# Design review: a minibinder for a peptidase M15B domain

The target is a peptidase M15B domain-containing protein from Cytobacillus kochii.

Target sequence: MTERMVPLSRLSERIKIEPYYYKMGLNGTHNECYVRSEVATQLLKVVTFLPEGIGVHLWDGWRSFETQLAIYEATKKELMLKGFQGVSLERELAKYVAKPTKDVDHPSPHLSGGAVDLTLFDGNGLLPMGSEFDEFHERSQLDYFEEKKTIDLARKYLPSQ

Starting binder sequence: MKIKKYTEEELKKKYPKYEDIPAIDPELKKLPGAAYLMLYNDELLFIARVEENGEYYFEVLVL

All structures and binding effects here are computed estimates that still await experimental confirmation.

Design 1. E8Q+E27F changes a helix residue and a loop residue of the binder, neither in steady contact with the target. With the starting binder as the baseline, the pair raises predicted affinity and is carried forward. F27 settles among target Y20, Y21, M24, I71, A74 and E78, while Q8 hydrogen-bonds to the target's A94 backbone. This largely nonpolar patch plausibly suits a ring better than a carboxylate, though either substitution could contribute.

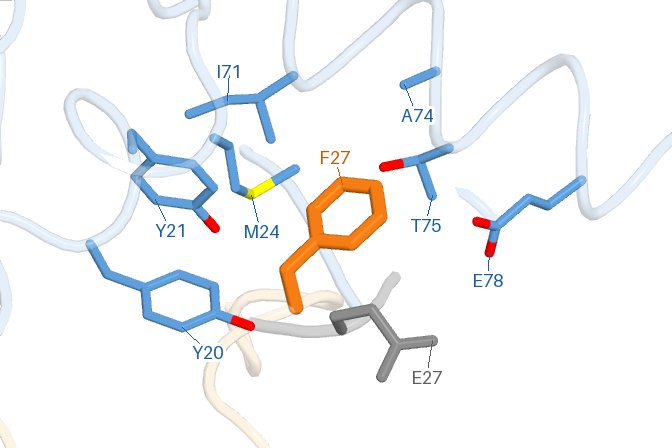
E27F beside target Y20, Y21, M24 and I71, with the old binder overlaid on the new pose, the old side chain gray, the new one orange and target residues blue. Throughout, dashed lines are the polar contacts of just the one model drawn; the description keeps to bonds found in a majority of the models.

Design 2. L31N+P32V alters the binder loop where L31 touches target Y20 and W59, and P32 touches W59 and L126. Versus the best design so far, this variant is probably an equally good binder, and it is not kept. N31 only grazes Y20, but V32 now meets both Y20 and W59, so valine may replace some of the lost nonpolar contact.

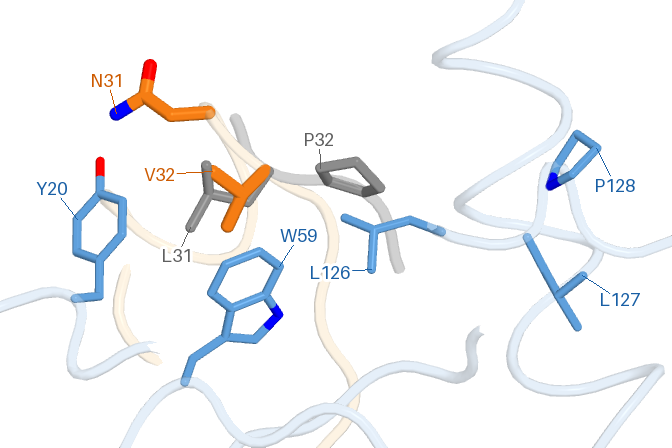
L31N+P32V near target Y20, W59 and L126.

Design 3. I24T+L63N replaces binder loop residue I24, which forms backbone hydrogen bonds with target K95 and Y96, and terminal L63, which rests on target L158. The change is predicted to hurt binding and is dropped. Both new residues make only glancing contact, and the salt bridge from binder E59 to target R155 disappears. Smaller polar side chains may anchor these segments less well.

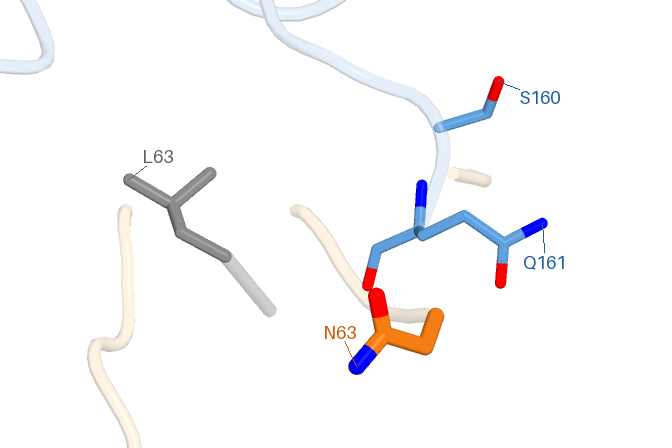
L63N near target S160 and Q161, with the old binder overlaid on the new pose.

Design 4. L31K puts lysine in place of the binder leucine lying against target Y20 and W59. Relative to the best design so far, it lowers predicted affinity and is set aside. K31 keeps W59 but loses Y20, and binder F27 loses target I71 and E78. A charge beside these rings may unsettle the surrounding loop.

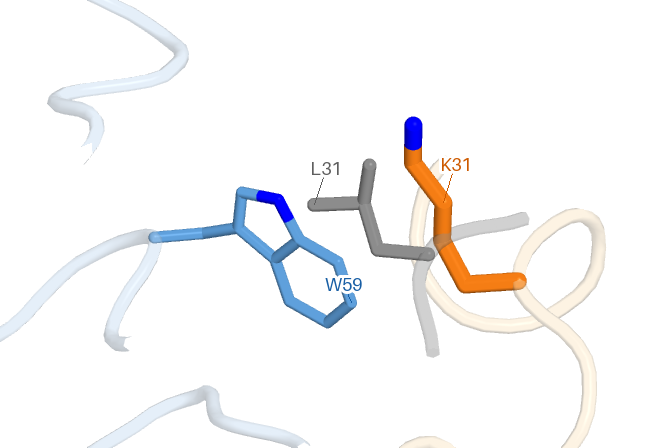
L31K beside target W59, with the old binder overlaid on the new pose.

Design 5. Y18F+L61V changes binder loop residue Y18, which contacts target P109, and strand residue L61, which brushes target A154 and S160. The variant is probably a weaker binder than the best design so far and is not retained. F18 still meets P109, and V61 reaches target I151. The contacts do not explain the decline.

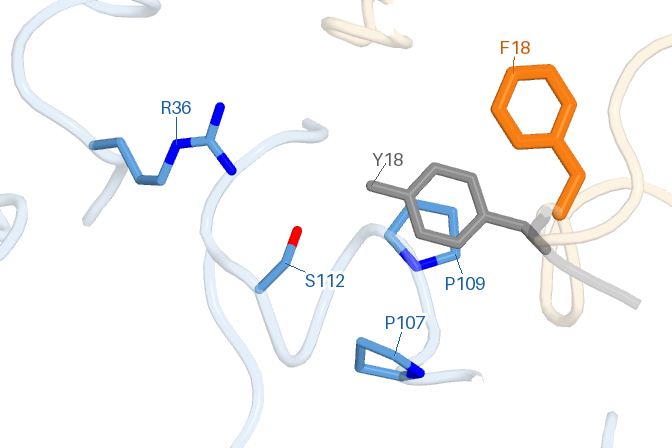
Y18F near target R36, P107, P109 and S112.

Design 6. L39F+L44Q alters two binder strands. L39 touches target E38 and V39 and bonds to the G114 backbone, while L44 lies against target Q42. The change hurts modelled binding and is discarded. F39 keeps the backbone bond but trades E38 for Q42, and Q44 hydrogen-bonds to Q42. A bulky ring may fit this partly polar site poorly, or the leucine at 44 may be missed.

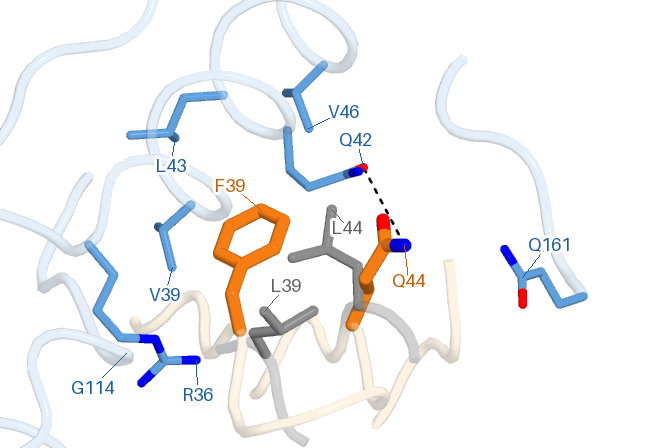
L39F+L44Q near target R36, V39, Q42 and G114.

Design 7. P32S+E51S replaces the binder proline contacting target W59 and L126, and a strand glutamate that skims target E132. Against the best design so far, the pair sharply lowers predicted affinity and is dropped. No reliable pose emerges. Serine could deprive the loop of rigidity and nonpolar contact, but E51S may share responsibility.

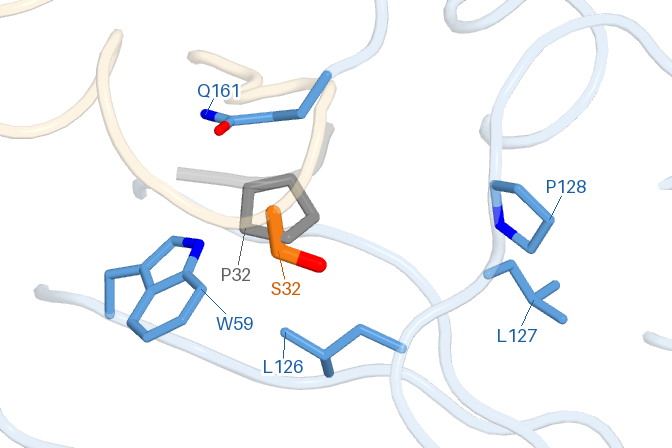
P32S near target W59, L126, L127 and P128.

Design 8. V50I+E59I changes binder strand residues V50, in marginal contact with target S131, and E59, which forms a salt bridge with target R155. The variant is probably weaker than the best design so far and is left behind. Its placement is uncertain. Isoleucine cannot preserve the salt bridge, which is a possible cause.

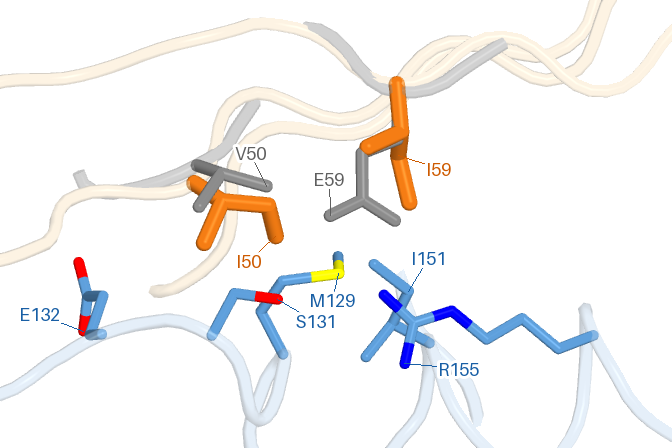
V50I+E59I overlaid on the earlier design's pose, near target S131, I151 and R155.

Design 9. L31F+A35K replaces binder L31, next to target Y20 and W59, and strand residue A35, whose backbone pairs with target L118. The change is roughly neutral for predicted binding and is not adopted. F31 retains both aromatic neighbors. K35 keeps the pairing, bonds to the target's S131 backbone and touches F133 and F136. The pose shifts and binder D25 and P26 lose contacts, perhaps cancelling those gains.

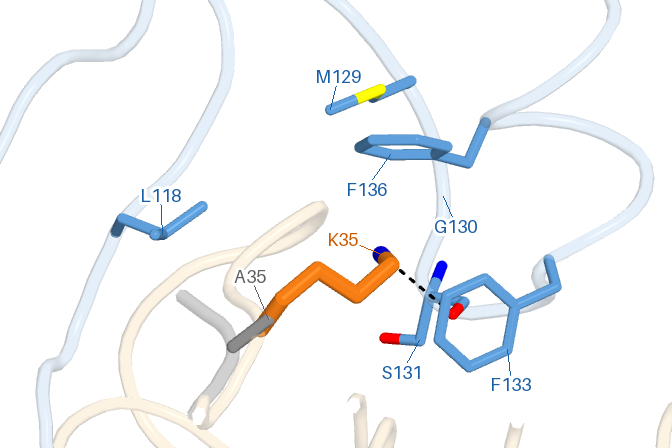
A35K near target L118, S131, F133 and F136.

Design 10. F27N+L44E removes the binder ring nestled among target Y20, Y21, M24, I71, A74 and E78, along with the leucine beside target Q42. With the best design so far as the baseline, predicted affinity falls steeply, and the pair is dropped. The binder has no dependable placement. Losing the ring fits the reading of design 1, although the new charge at 44 could also matter.

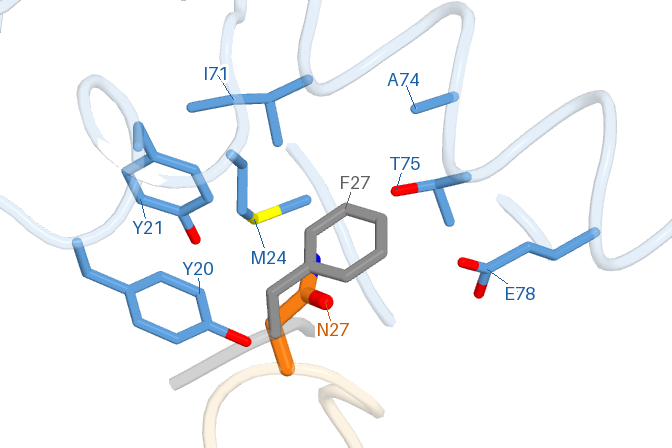
F27N near target Y20, Y21, M24, I71 and A74.

Design 11. E19S+A35V changes binder loop residue E19, which has no steady target contact, and A35, paired with the target's L118 backbone. Versus the best design so far, the variant is probably the stronger binder, and both substitutions are kept. S19 bonds to the backbone of target P107 and S108. V35 preserves the pairing and adds side-chain contact with L118 and M129. The pose shifts, bringing binder P22 against target Y96, V97 and A98. Added hydrogen bonds and fuller nonpolar packing may both help.

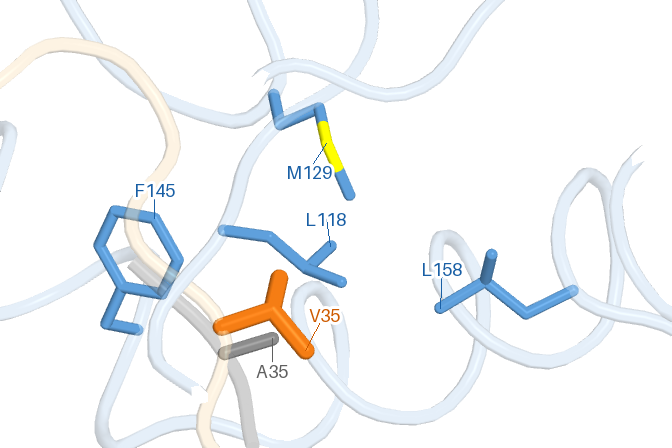
A35V near target L118, M129, F145 and L158.

Design 12. A23T+P32G alters binder loop residues A23, lightly touching target K95 and Y96, and P32, which contacts target W59 and L126 and bonds to T119 through its backbone. The change is expected to hurt binding and is not kept. T23 gains hydrogen bonds to K95, but G32 loses the proline's contacts and binder G33 also releases T119. Since valine was tolerated in design 2, position 32 may need some nonpolar bulk.

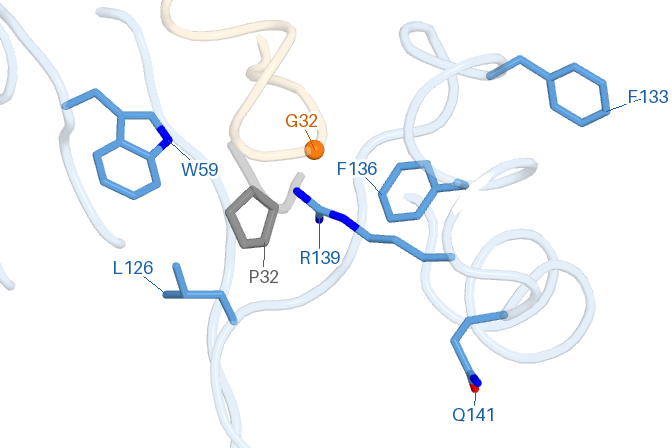
P32G near target W59, L126, F133 and F136.

Design 13. L31K is tried again, now with S19 and V35 present and binder L31 still against target Y20 and W59. Compared with the best design so far, it greatly lowers predicted affinity and is discarded. The model cannot place the binder with confidence. Asparagine and phenylalanine were tolerated here in paired substitutions, so lysine's charge or long reach is a likelier problem than the loss of leucine.

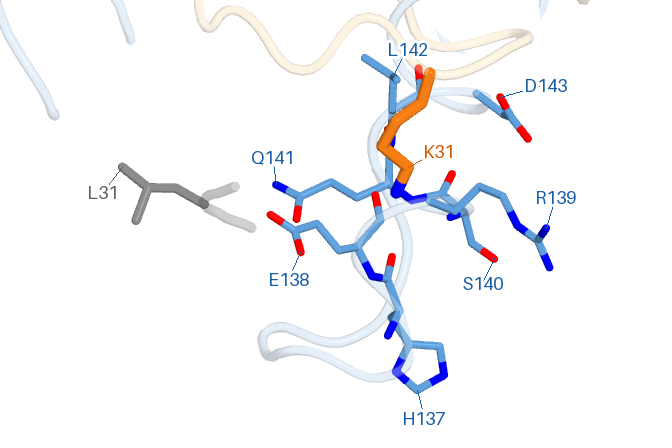
L31K overlaid on the earlier design's pose, with target H137 through D143 drawn.

Design 14. L44T+V62A changes two binder strand residues: L44 touches target Q42, and V62 has no lasting target contact. The variant is probably a much weaker binder than the best design so far and is dropped. Its pose is unresolved. Every polar replacement of L44 has accompanied a decline, suggesting a role in contact or folding, but none was tested alone.

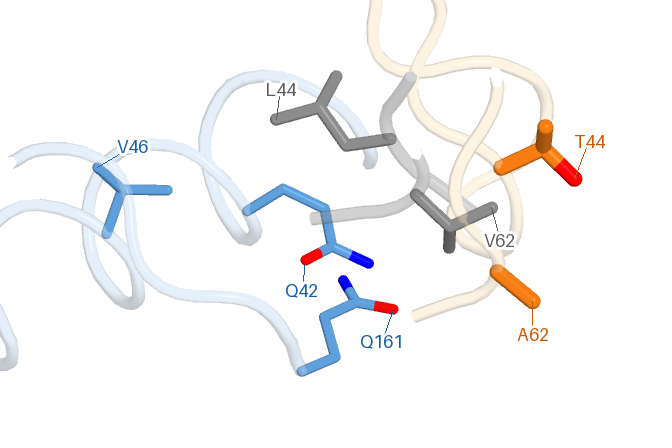
L44T+V62A overlaid on the earlier design's pose, near target Q42, V46 and Q161.

Design 15. L39Q replaces the binder strand leucine that contacts target E38, V39 and G114 and pairs with the G114 backbone. The change helps predicted binding greatly and is carried forward. Q39 keeps the backbone bond and the V39 contact while hydrogen-bonding to target R36 and E38. An amide can both donate and accept hydrogen bonds, so it likely satisfies these charged neighbors as neither leucine nor phenylalanine can.

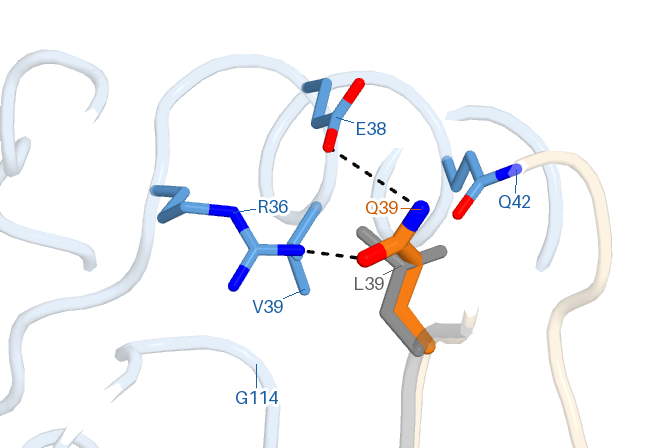
L39Q near target R36, E38, V39, Q42 and G114.

Design 16. K30F replaces a binder loop lysine that only brushes target Y20. With the best design so far as the baseline, it lowers predicted affinity sharply and is set aside. F30 finds no steady partner, and binder P22 loses target Y96. The ring may simply be left exposed, though the contacts do not account for so large a decline.

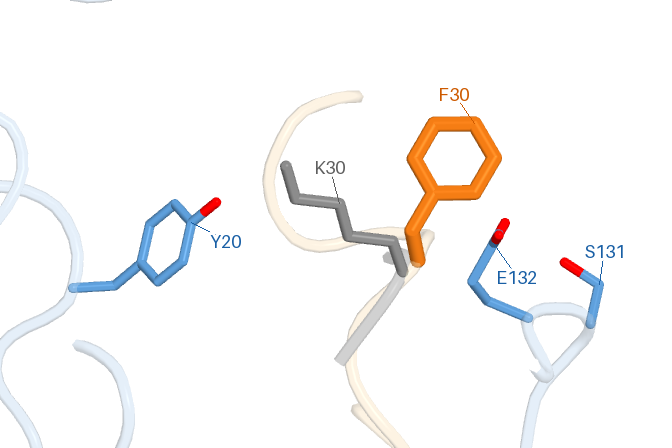
K30F with target Y20, S131 and E132.

Design 17. Q8S+P26I changes binder helix residue Q8, bonded to the target's A94 backbone, and loop residue P26, which lies against target Y96. Versus the best design so far, the variant is probably much weaker, and it is not retained. S8 loses its contact. I26 forms a backbone bond with Y96, but binder P22 loses target Y96, V97 and A98. Proline may hold this loop in shape, although the lost Q8 bond could also contribute.

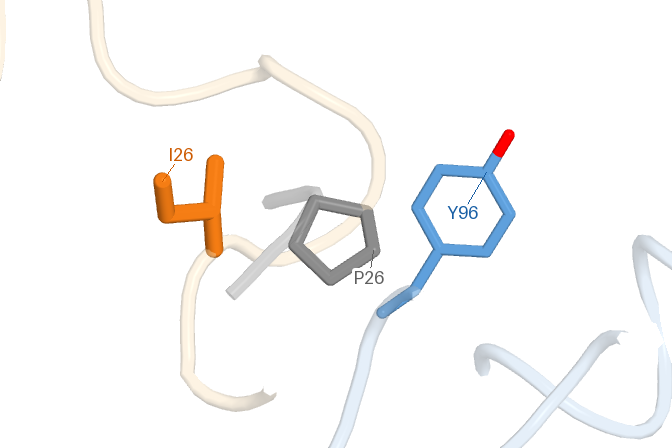
P26I beside target Y96, with the old binder overlaid on the new pose.

Design 18. K2E+Y36L changes binder K2, a loop residue without steady target contact, and strand residue Y36, which rests against target H110, A115 and D117. The change helps predicted binding and is kept. E2 remains free, and L36 touches the tyrosine's former partners only lightly. Elsewhere, binder D20 meets target A98, I24 meets E147, and K30 hydrogen-bonds to Y20. A smaller side chain may let the loop seat better, but the charge reversal cannot be excluded as the cause.

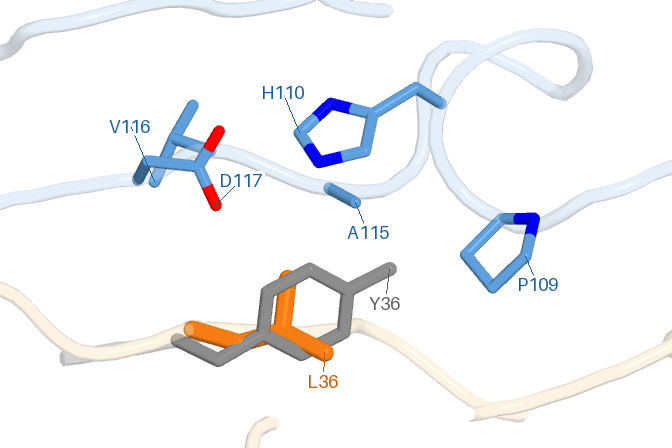
Y36L near target H110, A115, V116 and D117.

The overall best is design 18, which carries K2E+E8Q+E19S+E27F+A35V+Y36L+L39Q. It is predicted to bind far better than the starting binder, with a confidently modelled interface.

Final binder sequence: MEIKKYTQEELKKKYPKYSDIPAIDPFLKKLPGAVLLMQYNDELLFIARVEENGEYYFEVLVL

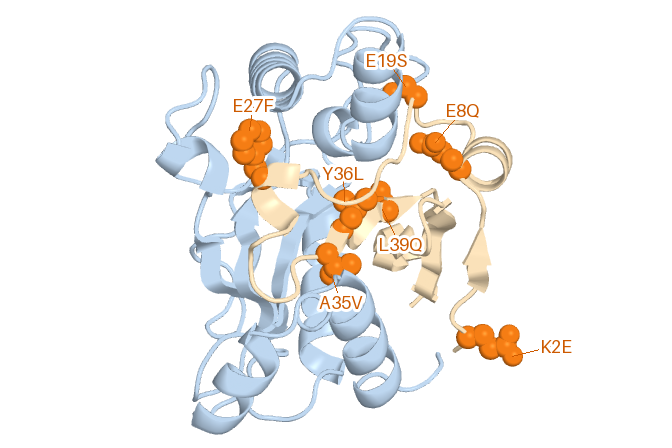
The final complex, with the target pale blue, the binder pale orange and side chains that differ from the start as orange spheres.

The predictions favor a binder strand whose residues 35, 37 and 39 pair with the backbone of target L118, V116 and G114. Glutamine at binder 39, facing target R36, E38 and Q42, is the only gain traced to a single substitution. With less certainty, they favor valine at 35, leucine over tyrosine at 36, and serine at 19 beside target P107 and S108.

In the binder loop, they favor an aromatic ring at 27 against target Y21, M24 and A74, proline at 26 beside Y96, an uncharged residue at 31 near Y20 and W59, and proline or valine at 32. Nonpolar binder F46 and L61 cover target I151 and A154, while E59 supplies a salt bridge, to target K148 in the final model.

The clearest substitutions to avoid, by these predictions, are lysine at binder 31 and phenylalanine at 30. Paired substitutions also caution against serine or glycine at 32, polar residues at 44, and removing F27 or P26.